Researcher: The target is a bacterial GYD family protein: MATFIVLIDFTDQGMRGIEDSPQRATAFRQAAGRAGVTVREVYWTLGGHDGVLILEAPDDVSVAAALVALGRLGNVRTHALRAFGPDEVQSILAKVV

The starting binder is a nanobody: EVQLVESGGGVVQPGRSLRLSCAASGFDIEYYTMSWVRQAPGKGLEWIGDIDAYLFKDYNPSLKSLVTISRDDSTNTLYLQMNSLRAEDTAIYYCAKSSAYDGRNPDLWGKGTLVTVSS

A model of the two together, with the target as the first chain:
Amino acid sequence: MATFIVLIDFTDQGMRGIEDSPQRATAFRQAAGRAGVTVREVYWTLGGHDGVLILEAPDDVSVAAALVALGRLGNVRTHALRAFGPDEVQSILAKVV
Amino acid sequence: EVQLVESGGGVVQPGRSLRLSCAASGFDIEYYTMSWVRQAPGKGLEWIGDIDAYLFKDYNPSLKSLVTISRDDSTNTLYLQMNSLRAEDTAIYYCAKSSAYDGRNPDLWGKGTLVTVSS
């Protein structure tokens, strides 16, 4: 399983309907599940971005599919980061030339 | 009050079509996976299909050619269209709402509507 951190920015449409944002997160959690993507955490944030998702998935294609489904609704823009845990970092370091 | 109420059942002749309705109150169906399930006399529950918040539909492969699930978010109503009905389609038909956490686990059921397919 791979971890992704997804930064969320609301579009104008997403902000105009901000009252629905918690329910849209519920909808995404369920739809992501059909693609094999688990939403571990959801946060609404202050500062440079409007929210954060922490996702677990079998691969990057599954995450991409879930994020396309989310983004095409027009409420958010997503910026995905592949995140590596400590054991994965050890594996990366073993490969440094 | 959070509830689901099915309607549209009754006695129909084989080969005919029937549309069932499921009226939801106390929550907005557009944000949940909504499903149809049936129970024939003396048998267990049989999953028919579901529709998620993104309008993705999934069906029991054995029923896929005979049924269509749809929803109307403005009336908060889920539909099941059944075609070419057979005697083995006689059952109580239930709608169900997923939990907020897992679309595969219903947390609310309607009381069901009886469909009898009979000559």

With each chain numbered sequentially, rather than by an antibody scheme, how does it sit?

Modeller: It lies along a target helix. In CDR1, Y31 touches target Q23 and R24, Y32 touches T26, and T33 hydrogen-bonds to Q30. In CDR2, Y54 rests on a hydrophobic patch, while D50 and D52 form salt bridges with target R34. CDR3 meets target R29 and Q30. All structures and outcomes here are computed predictions, not laboratory measurements.

Researcher: Binder S99 makes a backbone hydrogen bond to target Q30. Is S99D enhancing, neutral or detrimental?

Modeller: Strongly detrimental, in the prediction. The candidate has no reliable pose, so contacts cannot explain why. The starting design stays.

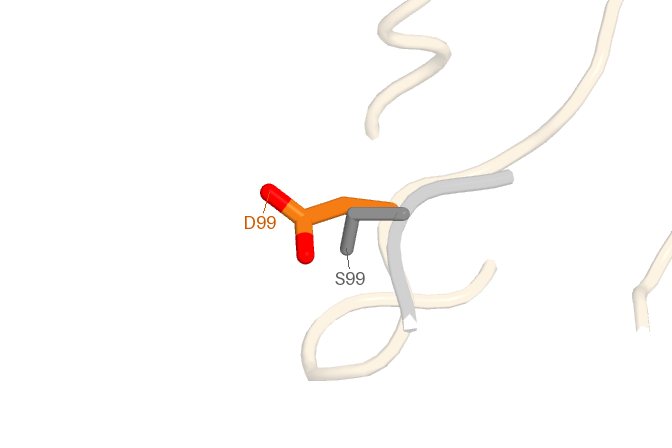
S99D on the earlier pose, with no target residue near enough to draw; close-ups show old side chains gray, new ones orange and target residues blue. The close-ups each come from a single predicted structure, whose polar contacts are dashed; a bond that most other predictions lack is treated as absent in the text.

Researcher: Binder Y32 touches target T26, S98 hydrogen-bonds to Q30, and A100 grazes T26, R29 and Q30. Does Y32W/S98A/A100Y strengthen the hold?

Modeller: Yes, predicted binding strengthens, making this the current lead. W32 stays against T26, and Y100 lies against T26 and R29, hydrogen-bonding to the latter. A98 gives up its hydrogen bond, and binder Y54 loses target F28. Broader aromatic coverage may outweigh those losses, but no substitution can be credited alone.

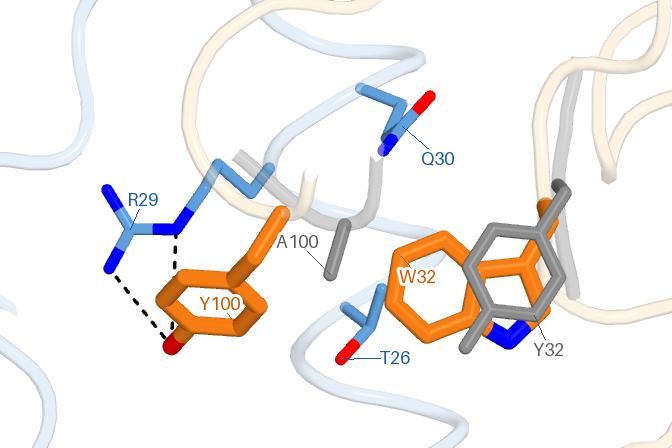
A100Y and Y32W with target T26, R29 and Q30.

Researcher: Binder R104 has no lasting contact with the target. R104W: gain, loss or wash?

Modeller: A large predicted loss, with no dependable placement of the binder. The contacts offer no explanation.

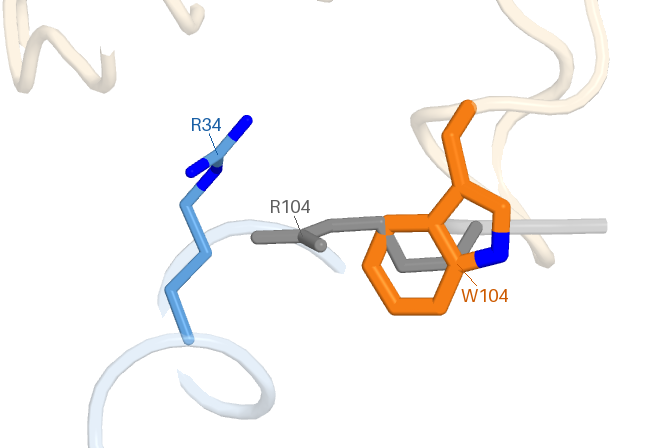
R104W with target R34.

Researcher: Binder G103 only brushes target Q30. Does G103P push affinity up or down?

Modeller: Up, as modelled, and it joins the current lead. P103 settles against Q30. Proline's ring adds surface and restricts the backbone, which may steady CDR3 beside the helix.

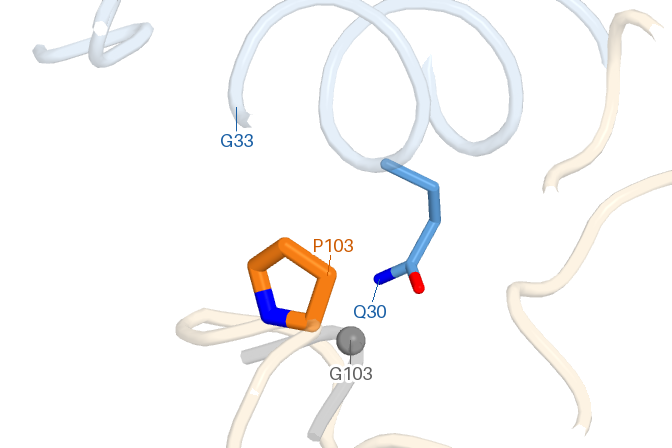
G103P with target Q30 and G33.

Researcher: Binder Y31 now touches target Q23, R24 and A27, while F56 meets R34 through packing and a backbone hydrogen bond. Does Y31I/F56L tighten or loosen the complex?

Modeller: It loosens the modelled complex greatly, leaving no trustworthy pose. Smaller aliphatic side chains may fail to replace the rings, though their effects cannot be separated.

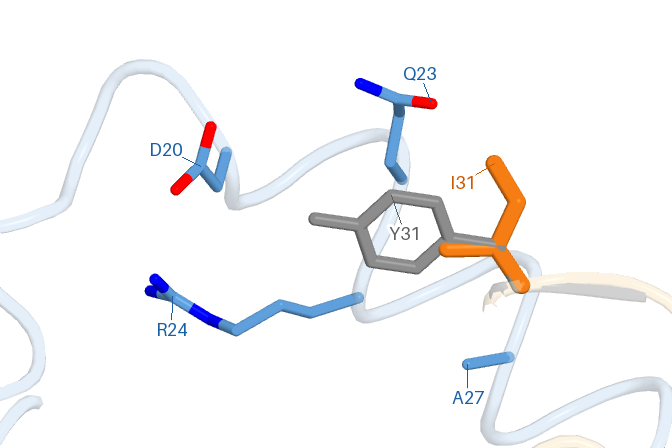
Y31I on the earlier pose, with target D20, Q23, R24 and A27.

Researcher: Binder T33 hydrogen-bonds to target Q30 through both backbone and side chain. How would you classify T33L?

Modeller: As very detrimental to predicted affinity. L33 keeps only the backbone bond, and binder Y100 loses its own backbone bond to Q30. Leucine is bulkier and lacks a hydroxyl, so this spot probably suits threonine's compact, polar shape.

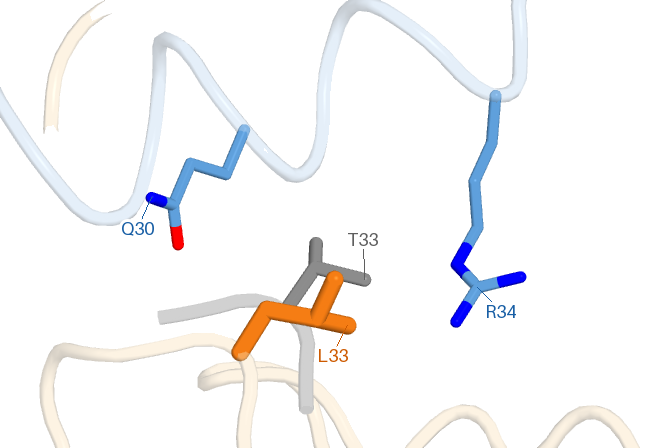
T33L with target Q30 and R34.

Researcher: Binder P103 rests on target Q30, and R104 has no regular partner. Does P103V/R104T strengthen binding?

Modeller: No, computed binding weakens. V103 still touches Q30 and T104 remains unengaged, but binder T33 loses its backbone bond to Q30. Without proline's constraint, the loop may support its neighbours less well.

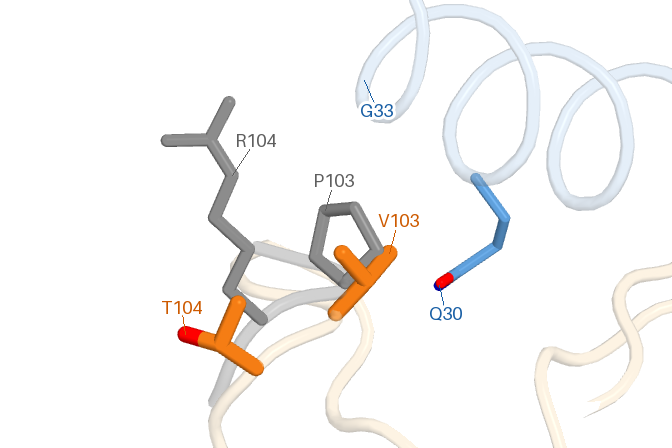
P103V and R104T with target Q30 and G33.

Researcher: Binder S99 still has its backbone bond to target Q30. On the current lead, is S99D a gain, loss or wash?

Modeller: A predicted gain, and it is carried forward. D99 makes the same bond, so contacts don't account for it. This substitution did badly in the starting design, which suggests that the altered loops around it now accommodate aspartate.

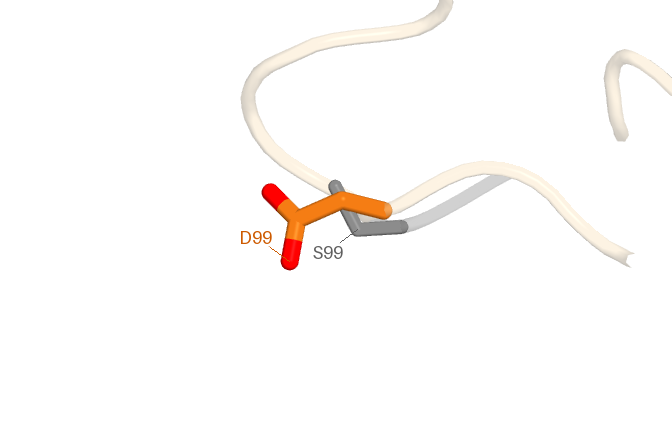
S99D, with no target residue near enough to draw.

Researcher: Binder Y100 lies against target T26 and R29, hydrogen-bonds to R29 and makes a backbone bond to Q30. Does Y100E move affinity up or down?

Modeller: Down, by prediction. E100 touches T26 and R29, with a hydrogen bond to the first and a salt bridge to the second. However, binder F56 loses its packing with R34, and P103 with Q30. A charge pair apparently cannot replace the ring's broad surface.

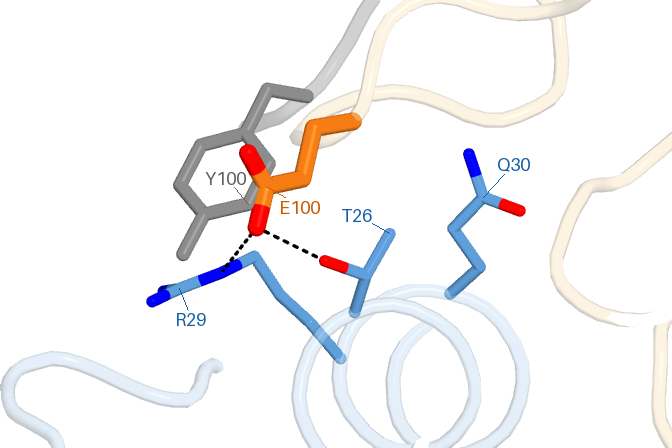
Y100E with target T26, R29 and Q30.

Researcher: Binder L55 makes no consistent contact, while Y100 spans target T26, R29 and Q30. Does L55G/Y100E tighten or loosen things?

Modeller: The modelled complex loosens. G55 stays unengaged, and E100 bonds to T26 and, by its backbone, Q30, but misses R29. Binder W32 and P103 both lose Q30. Removing the tyrosine again seems a likely contributor.

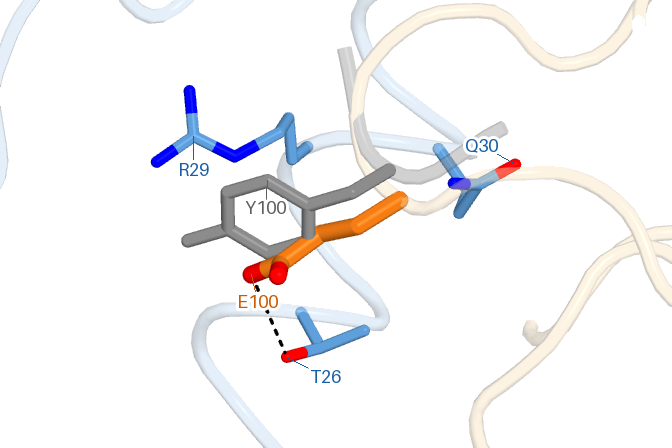
Y100E with target T26, R29 and Q30.

Researcher: Binder Y31 sits against target Q23 and A27. Is Y31H enhancing, neutral or detrimental?

Modeller: Severely detrimental in the model, which finds no convincing pose. Histidine's smaller, more polar ring may cover this stretch poorly. Together with the isoleucine candidate, that suggests a preference for tyrosine.

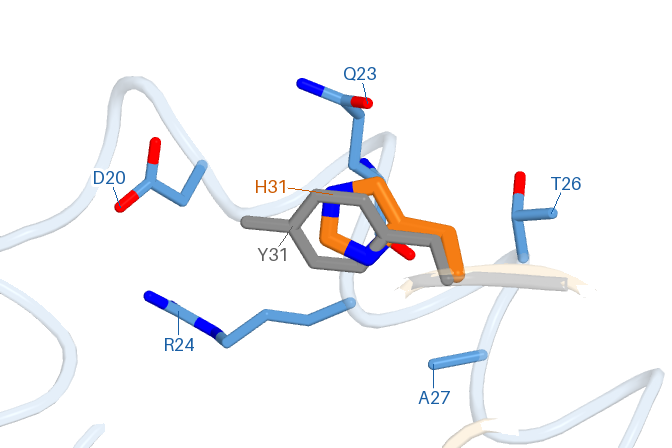
Y31H on the earlier pose, with target D20, Q23, R24, T26 and A27.

Researcher: Binder T33 bonds to target Q30, D58 skims R34, and Y100 engages T26, R29 and Q30. Does T33N/D58R/Y100Q improve the hold?

Modeller: No, predicted binding is much weaker, and the binder shifts. N33 and R58 find no stable partners, while Q100 makes a backbone bond to T26. Binder D50 loses its salt bridge to R34, and binder D28 approaches the likewise negative target D20. Several anchors probably fail together.

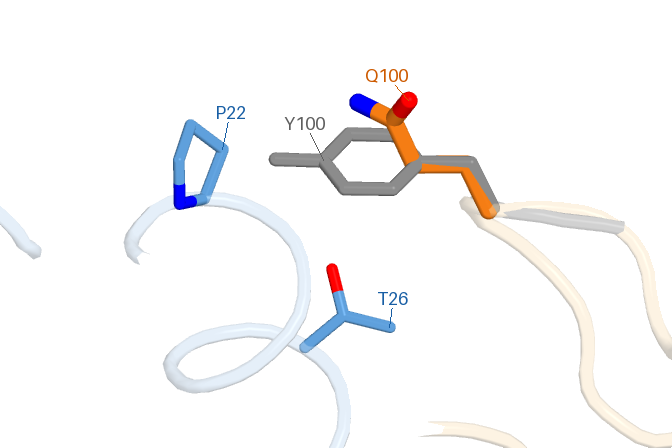
Y100Q with target P22 and T26, the old binder overlaid on the new pose.

Researcher: Binder D28 grazes target Q23, and D99 has its backbone bond to Q30. D28Y/D99Y: gain, loss or wash?

Modeller: A heavy computed loss, with the binder's position unresolved. Swapping small acids for bulky rings might disturb the loops, but there are no contacts to confirm that.

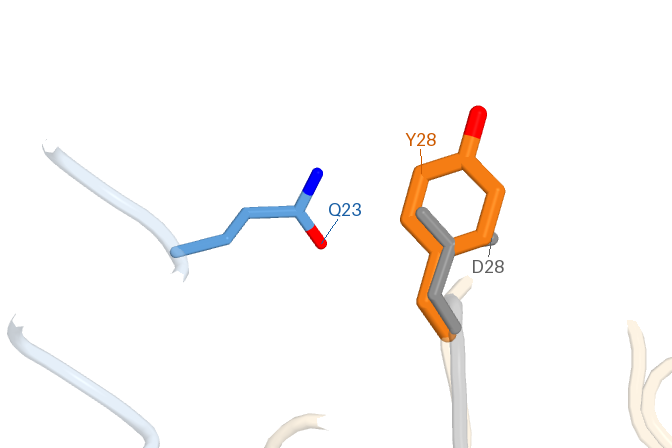
D28Y on the earlier pose, with target Q23.

Researcher: Binder F56 leans on target R34, which D58 scarcely reaches. Which way does F56K/D58Y push affinity?

Modeller: Up, in the prediction, and this becomes the current lead. K56 lets go and Y58 takes over against R34. Binder D52 trades its salt bridge for contact with target A31, T33 adds a bond to Q30's backbone, and P103 reaches target G33. Aromatic rings pack well against arginine, and moving the ring may seat the binder better.

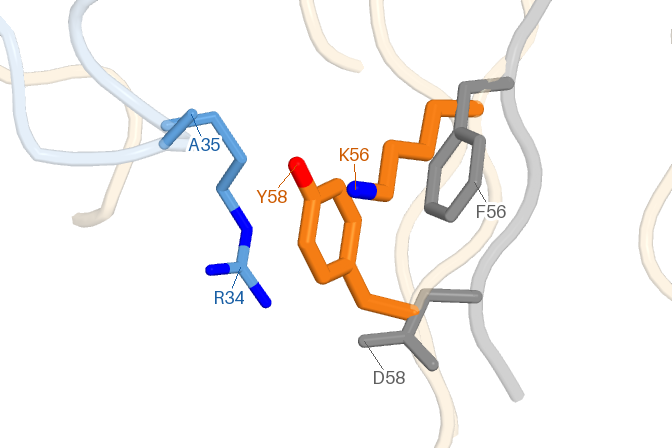
D58Y and F56K with target R34 and A35.

Researcher: Binder W32 covers target T26 and Q30. Does W32N tighten or loosen the complex?

Modeller: It loosens the modelled complex sharply. N32 hardly reaches either residue, and binder T33 and Y100 each lose a hydrogen bond to Q30. The large ring likely fills space that keeps those neighbours aligned.

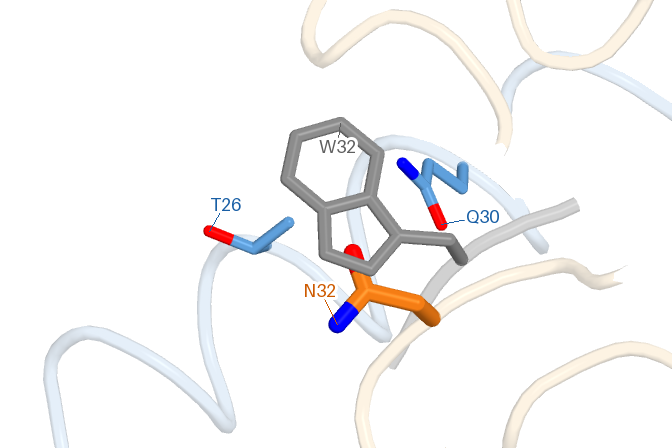
W32N with target T26 and Q30.

Researcher: Binder D52 touches target A31, and Y100 holds T26, R29 and Q30. How do you classify D52I/Y100L?

Modeller: Highly detrimental, as computed. I52 keeps A31, and L100 keeps the packing and backbone bond but cannot hydrogen-bond to R29. Binder Y54 also loses target F28, and T33 its bond to Q30's backbone. Hydrophobic bulk alone seems insufficient, though either substitution could be responsible.

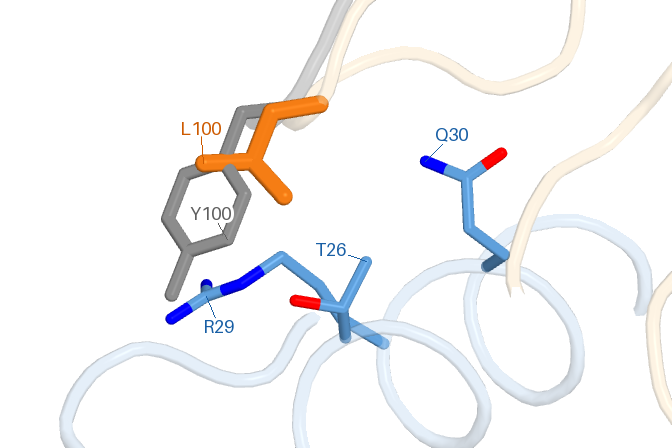
Y100L with target T26, R29 and Q30.

Researcher: Binder T33 bonds to target Q30, Y58 rests on R34, and Y100 spans T26, R29 and Q30. Does T33I/Y58D/Y100E strengthen binding?

Modeller: No, it is expected to weaken. I33 touches Q30 and R34 but retains only the backbone bond, and D58 merely skims R34. Salt bridges form from binder E100 to R29 and D52 to R34, apparently without repaying the lost rings and hydroxyl.

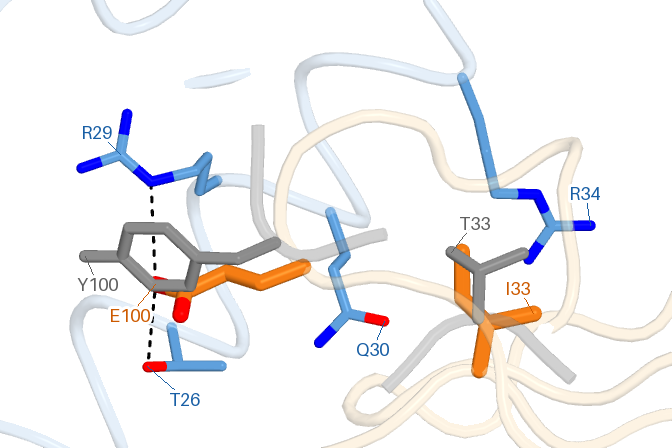
Y100E and T33I with target T26, R29, Q30 and R34.

Researcher: Binder Y58 lies against target R34. Y58W: gain, loss or wash?

Modeller: A predicted wash, so the current lead keeps tyrosine. W58 touches R34 and also target A35, suggesting that either ring covers the arginine and extra reach adds little.

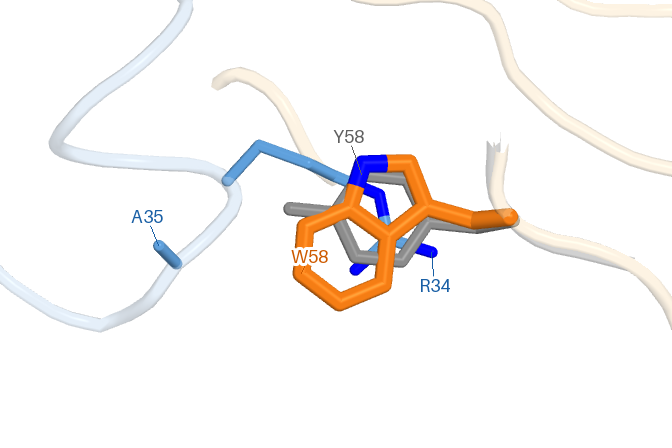
Y58W with target R34 and A35.

Researcher: Binder D50 forms a salt bridge with target R34. Does D50W send affinity up or down?

Modeller: Down, as modelled. W50 touches R34 but cannot pair with its charge, and binder T33 loses its bond to target Q30's backbone. With Y58 already supplying a ring, an acid is probably more useful here.

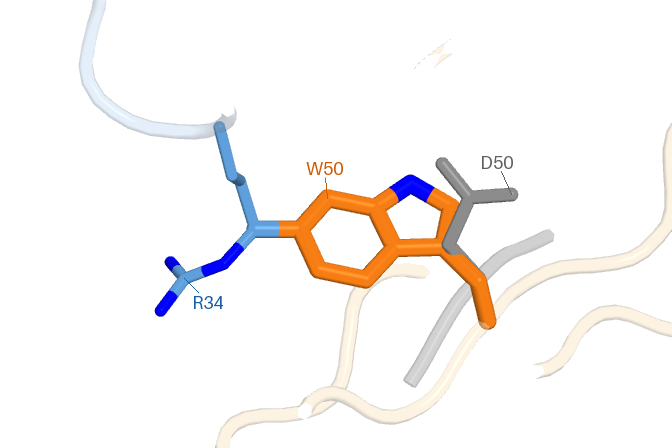
D50W with target R34.

Researcher: Which design comes out best overall?

Modeller: The one carrying Y32W/F56K/D58Y/S98A/S99D/A100Y/G103P. Its interface is confidently modelled, and it is predicted to bind far better than the starting design.

Its sequence is: EVQLVESGGGVVQPGRSLRLSCAASGFDIEYWTMSWVRQAPGKGLEWIGDIDAYLKKYYNPSLKSLVTISRDDSTNTLYLQMNSLRAEDTAIYYCAKADYYDPRNPDLWGKGTLVTVSS

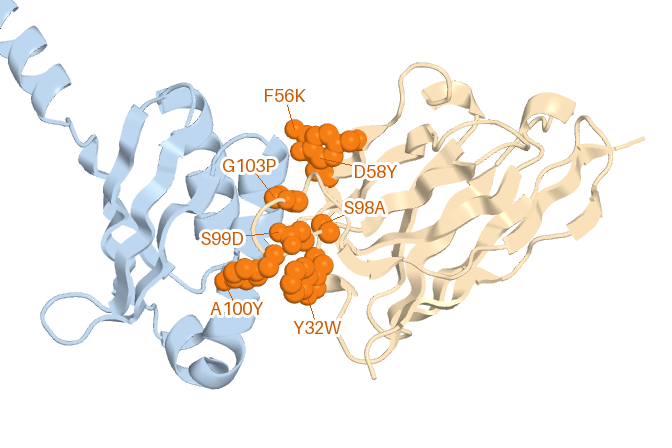
The whole final complex, with the target pale blue, the binder pale orange and side chains that differ from the start as orange spheres.

Researcher: What does this target want from a binder?

Modeller: The predictions favor aromatic cover along the helix, surrounding hydrogen bonds to target Q30. Binder Y31 covers Q23 and A27, W32 covers T26 and Q30, and Y100 both packs and hydrogen-bonds at R29. Q30 is held by binder T33, with its small hydroxyl-bearing side chain, and by the backbones of D99 and Y100, with a rigid P103 alongside. Target R34 is best served by an acid at binder position 50 and a ring, tyrosine or tryptophan, at 58. Binder Y54 occupies the hydrophobic patch of target A27, F28, A31, A69 and L73, although no candidate tests it.

The predictions disfavor shrinking the rings at binder positions 31, 32 and 100, even in exchange for a salt bridge at 100. They also argue against replacing T33 or putting tryptophan at 50 or 104. And as S99D shows, a substitution rejected in one design can be favored once its neighbours change.